An aspartate sits midway along a surface loop of the bacterial ribonuclease VapC, with a lysine and an arginine just before it and a partly hydrophobic helix beyond. That stretch was the main site for the antibody Fv followed here.

Target sequence: MILLDTCALVFDALAPERLSAEALRAIEEGEENGSLACCDISLWEIAMLVAKGRLDPGTDALSFLKLVLASRVIRPLPITPEIAEISANDALFAHHDPADRIIAATALHHGGPLVTCDQALQTVKGLKIIW

Starting Fv: VH: QVQLQQSGPRLVRPSQTLSLTCAISGDSVTNPRSVWSWIRQSPSRGLEWLGRTMYFRRWLNDYAVSVKSRITVNPDTSRNQFTLQLNSVTPEDTALYYCARRRASVILRGFDYWGQGTLVTVSS VL: QSALTQPASVSGSPGQSITISCTGTSSNIGNNNAITWYQQHPDKAPKVLLYYVSKRASGVSSRFSGSKSGNTASLTISGLQAEDQADYHCSSLLGNGSVVFGGGTKLTVL

Structures and changes in binding alike came from computation, with nothing measured at the bench. Each mutant was compared with the best design so far, called the reference. The prefixes H: and L: mark the binder's heavy and light chains, while target residues, such as that aspartate, D56, have none. Numbering runs sequentially along each chain.

## Mutant 1: H:L108D

The swap H:L108D, in CDR-H3, was predicted to bind much more weakly. The leucine had rested against G53, R54, L55 and D56, whereas the mutant could not be placed reliably on the target. Aspartate probably cost nonpolar contact while bringing a negative charge too near D56.

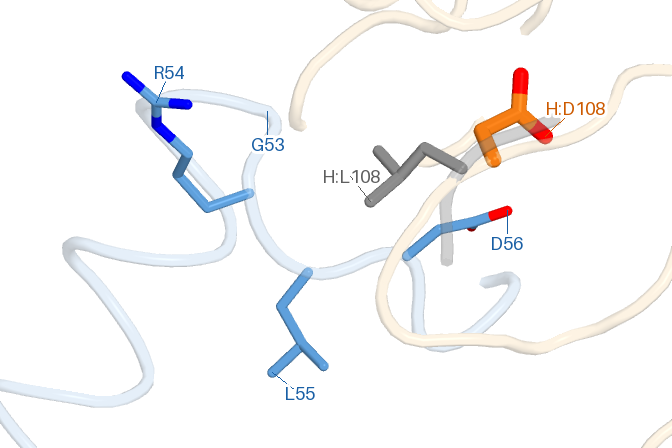
H:L108D beside G53, R54, L55 and D56, with the old side chain in gray, the new one in orange and target residues in blue. Throughout, dashed lines are the polar contacts of just the one model drawn; the description keeps to bonds found in a majority of the models.

## Mutant 2: H:F56I

With H:F56I in CDR-H2, predicted binding fell sharply. The phenylalanine had covered a hydrophobic patch formed by A13, F64, L67 and V68, and no dependable binding arrangement emerged without it. Isoleucine is also hydrophobic, so the ring's reach and flat shape seem to have mattered.

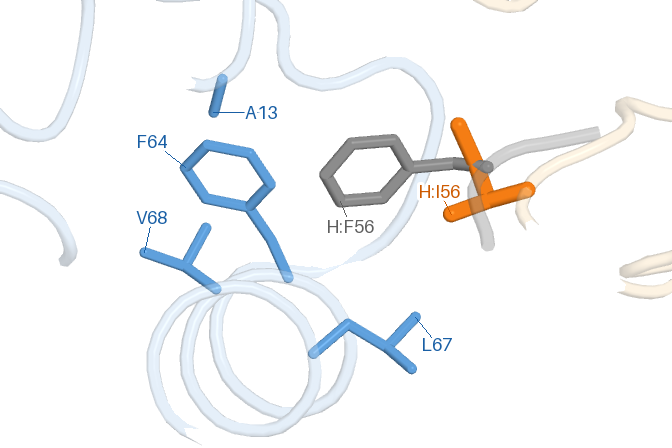
H:F56I with A13, F64, L67 and V68, the mutant overlaid on the reference pose.

## Mutant 3: L:A34T

The CDR-L1 mutant L:A34T was expected to bind far more weakly. Alanine had touched G53 and shared a backbone hydrogen bond with it. Threonine kept the touch but lost the bond, and neighbouring L:N33 lost its backbone pairing with K52. Farther away, H:R57 came near the similarly charged R72. A branched side chain may have been too bulky to let the two backbones meet.

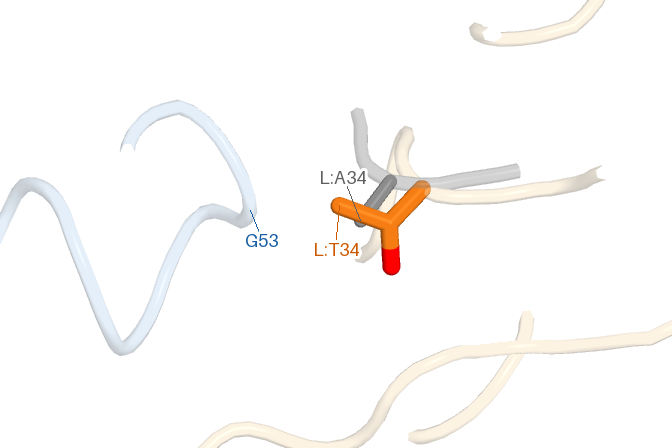
L:A34T next to target residue G53.

## Mutant 4: L:N33D

One position earlier, L:N33D was predicted to bind more tightly and became the reference. Asparagine had hydrogen bonded to the K52 backbone and leaned on R54. Aspartate gave up one hydrogen bond but preserved the backbone pairing with K52 and formed a salt bridge with R54. Adding a complementary charge with almost no change in size likely explains the gain. Elsewhere, H:R102 found a hydrogen bond to the G58 backbone, and H:R57 slipped off L67.

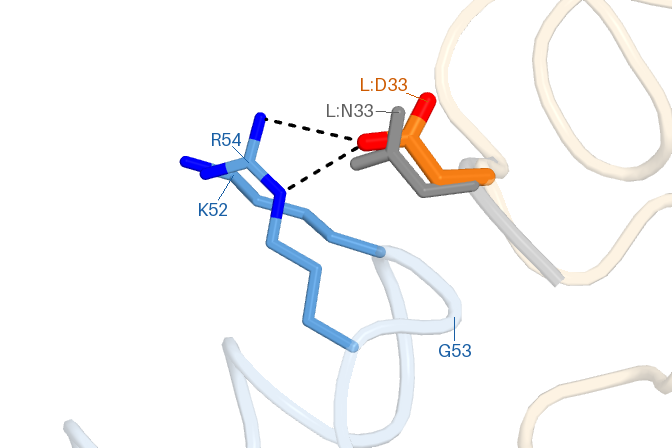
L:N33D alongside K52, G53 and R54.

## Mutant 5: L:N31R

Predicted binding held steady with L:N31R, also in CDR-L1, and the swap was not kept. Both asparagine and arginine only grazed A51 and K52, suggesting a position on the rim of the interface. A contact gained between H:V106 and L55 made no evident difference.

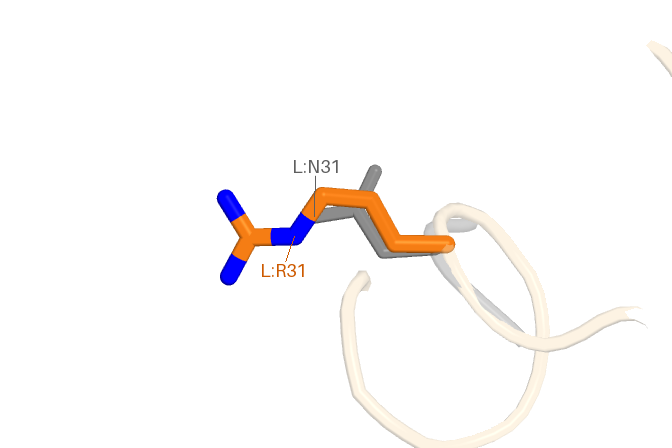
L:N31R, with no target residue near enough to be drawn.

## Mutant 6: H:R57L

In CDR-H2, H:R57L tightened predicted binding and was carried forward. Arginine had touched and hydrogen bonded to S71, but its positive charge lay close to R72. Leucine instead settled against L67, A70 and S71. Relief from repulsion and broader nonpolar contact with the helix apparently outweighed the lost hydrogen bond.

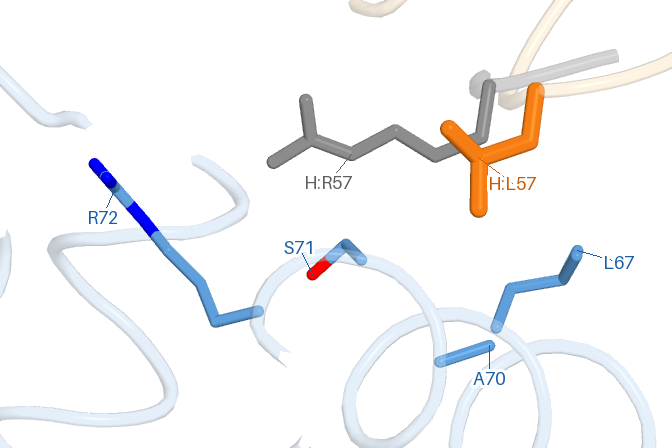
H:R57L among L67, A70, S71 and R72.

## Mutant 7: H:S105D

The CDR-H3 mutant H:S105D was predicted to bind about as tightly as the reference, which stayed in place. Serine had bonded to D56 backbone to backbone, and aspartate did the same. Because that bond uses no side-chain atoms, the new charge could plausibly point away from D56. H:R33 also picked up a hydrogen bond to the L14 backbone.

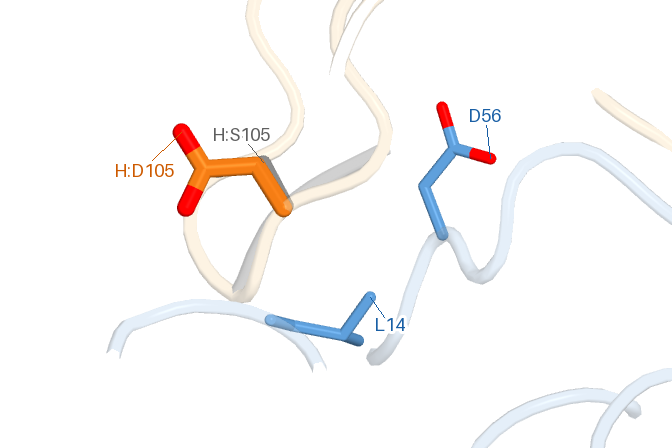
H:S105D with target residues L14 and D56.

## Mutant 8: H:S105V

At the same position, H:S105V gave much weaker computed binding. The backbone bond to D56 survived, and H:R33 gained the same bond to L14, so the contacts do not account for the drop. One possibility is that valine, which unlike serine and aspartate branches right beside the backbone, strained the loop.

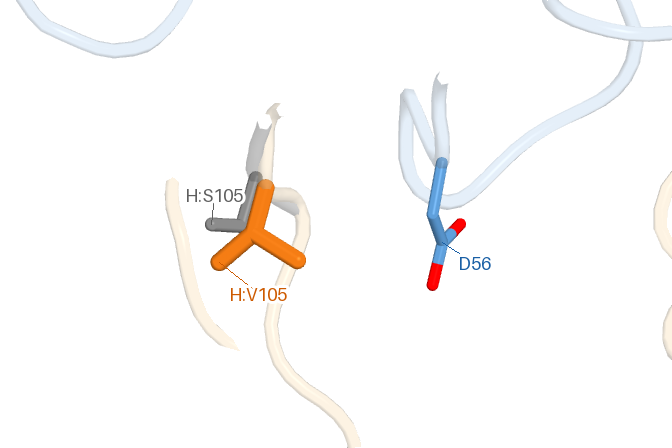
H:S105V beside target residue D56.

## Mutant 9: H:A104Y

Next door, H:A104Y was predicted to bind far more weakly. Alanine's methyl group had nestled against P57, but with tyrosine the model reached no trustworthy complex. There was probably no room for a large ring where the two loops met.

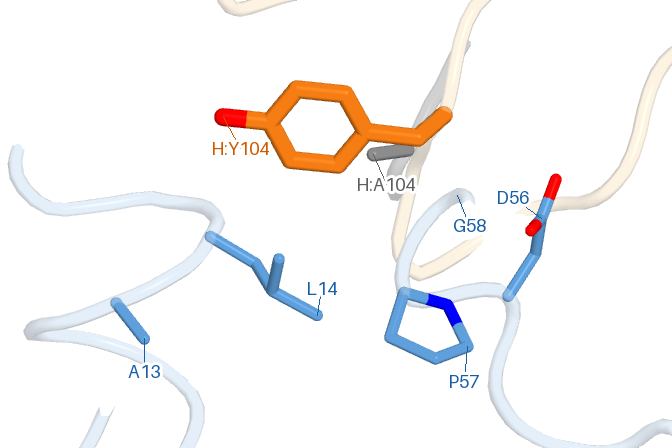
H:A104Y with A13, L14, D56, P57 and G58.

## Mutant 10: H:L108P

Tighter binding was predicted for H:L108P, which joined the reference. By this stage the leucine touched R54, L55 and D56, and proline held all three while regaining G53. Contacts also formed between H:M54 and T59 and between L:D33 and R54. Unlike the aspartate tried here, proline kept the position nonpolar, and its ring may have steadied CDR-H3 in a suitable shape.

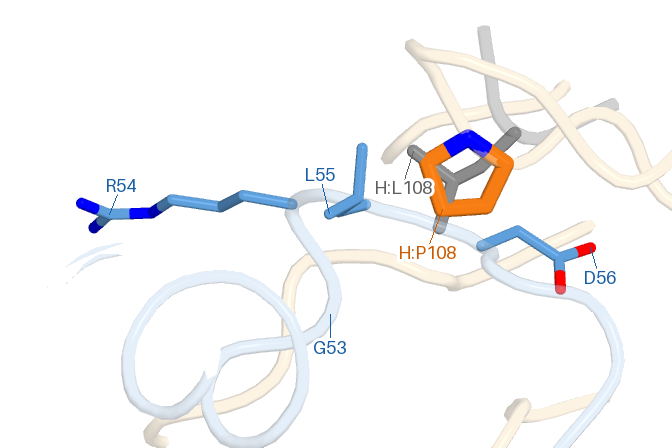
H:L108P against G53, R54, L55 and D56.

## Mutant 11: L:Y52T

The CDR-L2 swap L:Y52T left expected binding essentially unchanged and was set aside. Tyrosine had lain against R54, while threonine made no lasting contact with the target. The ring seemed dispensable, perhaps because L:D33 and H:P108 already engaged that arginine.

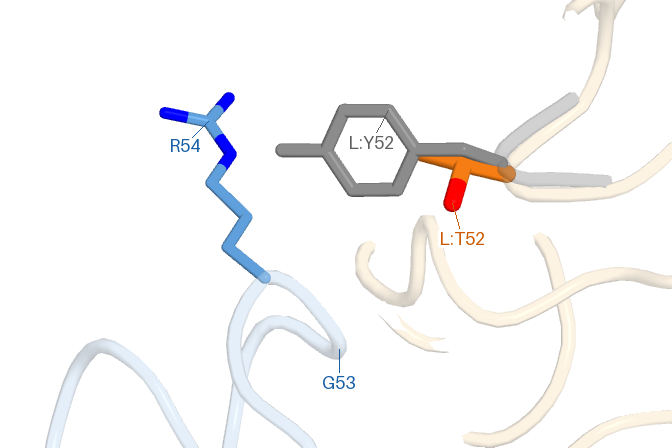
L:Y52T near G53 and R54.

## Mutant 12: L:N31S

Back in CDR-L1, L:N31S was predicted to bind much like the reference and was not adopted. The smaller serine brushed A51 and K52 as lightly as asparagine had, so there was presumably little to lose by trimming the side chain.

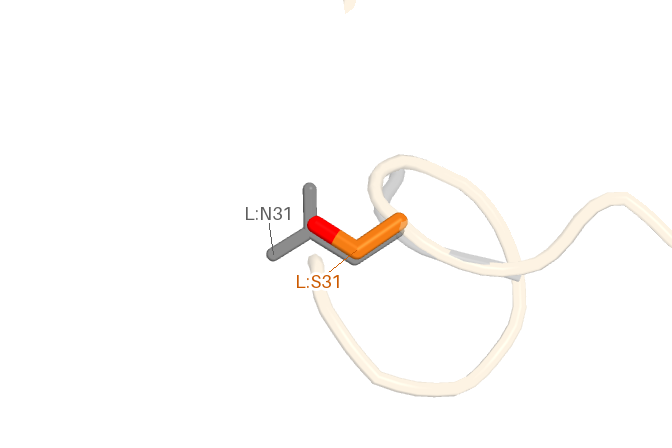
L:N31S, with no target residue within drawing range.

## Mutant 13: L:N31Q

Modelled affinity stayed level with L:N31Q, leaving the reference as it was. Glutamine carries asparagine's amide one carbon farther out, yet it still only skimmed A51 and K52.

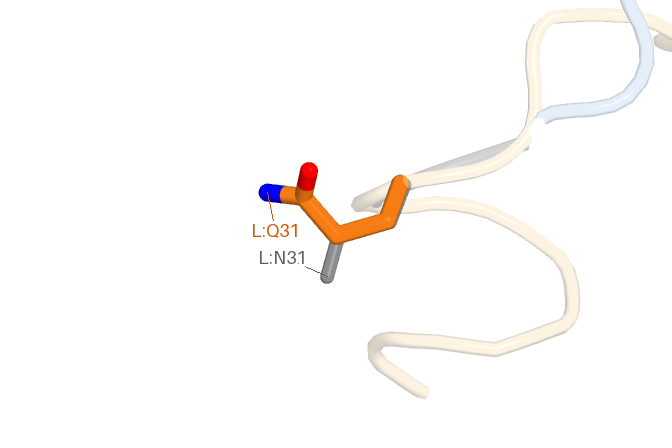
L:N31Q, shown without target residues because none lies close enough.

## Mutant 14: H:V106L

In CDR-H3, H:V106L made no appreciable difference to predicted binding and was not retained. Valine had touched F11, and the longer leucine reached A15 and R18 as well. The added contacts may have been too exposed to solvent to contribute much.

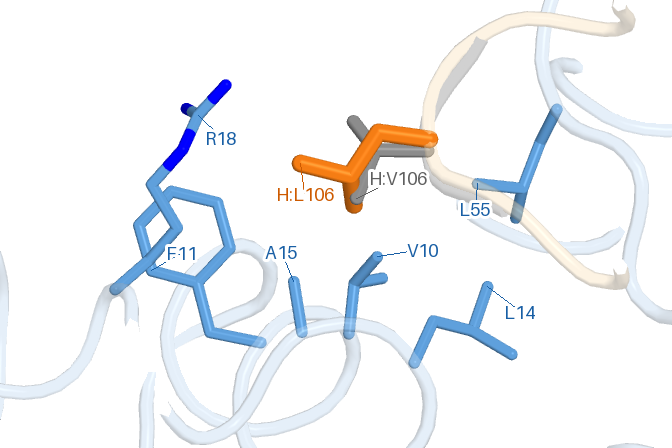
H:V106L with V10, F11, L14, A15, R18 and L55.

## Mutant 15: H:R52Y

The CDR-H2 mutant H:R52Y was predicted to bind much more weakly. Arginine had hydrogen bonded to the G58 backbone and to T59, which it also lay against. Tyrosine found no stable partner, the Fv shifted on the target, and packing was lost between H:M54 and T59 and between H:R102 and D56. Arginine's long reach and multiple hydrogen bond donors probably helped to hold the whole arrangement in place.

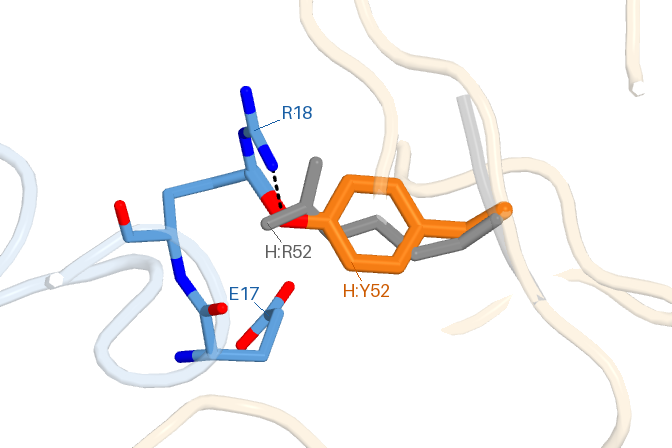
H:R52Y with E17 and R18, the reference binder overlaid on the mutant's pose.

## What the predictions favored

The best design was L:N33D + H:R57L + H:L108P, predicted to bind far more tightly than the starting Fv.

Final Fv: VH: QVQLQQSGPRLVRPSQTLSLTCAISGDSVTNPRSVWSWIRQSPSRGLEWLGRTMYFLRWLNDYAVSVKSRITVNPDTSRNQFTLQLNSVTPEDTALYYCARRRASVIPRGFDYWGQGTLVTVSS VL: QSALTQPASVSGSPGQSITISCTGTSSNIGNNDAITWYQQHPDKAPKVLLYYVSKRASGVSSRFSGSKSGNTASLTISGLQAEDQADYHCSSLLGNGSVVFGGGTKLTVL

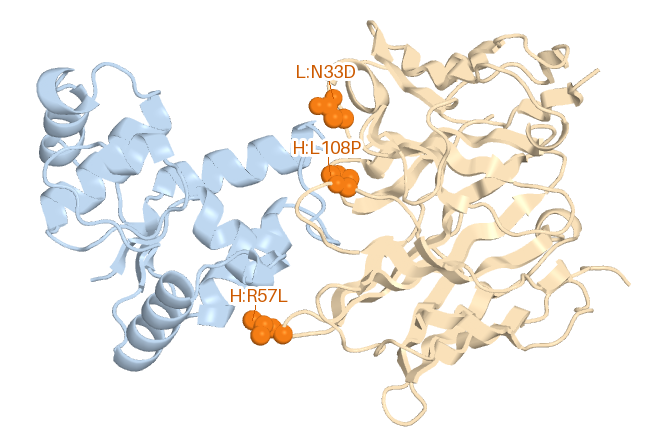
The whole final complex, with the target in pale blue, the binder in pale orange and side chains that differ from the start as orange spheres.

The predictions favored a close fit along the target stretch from K52 to T59. L:D33, L:A34 and H:S105 paired with its backbone, while side chains complemented its polar groups: L:D33 opposite R54, H:R52 at G58 and T59, and H:R102, which was never varied, opposite D56. Alanine suited the apparently tight spots at L:34 and H:104, serine or aspartate served at H:105, and proline did best at H:108. Along the adjoining helix, the preference was hydrophobic, with an aromatic ring at H:56 and leucine at H:57.

L:31, L:52 and H:106 tolerated the swaps tried without benefiting from them. The predictions argued against added bulk at L:34 or H:104, valine at H:105, and giving up the H:F56 ring or the H:R52 hydrogen bonds. They also disfavored a negative charge at H:108, beside D56, and a positive one at H:57, beside R72.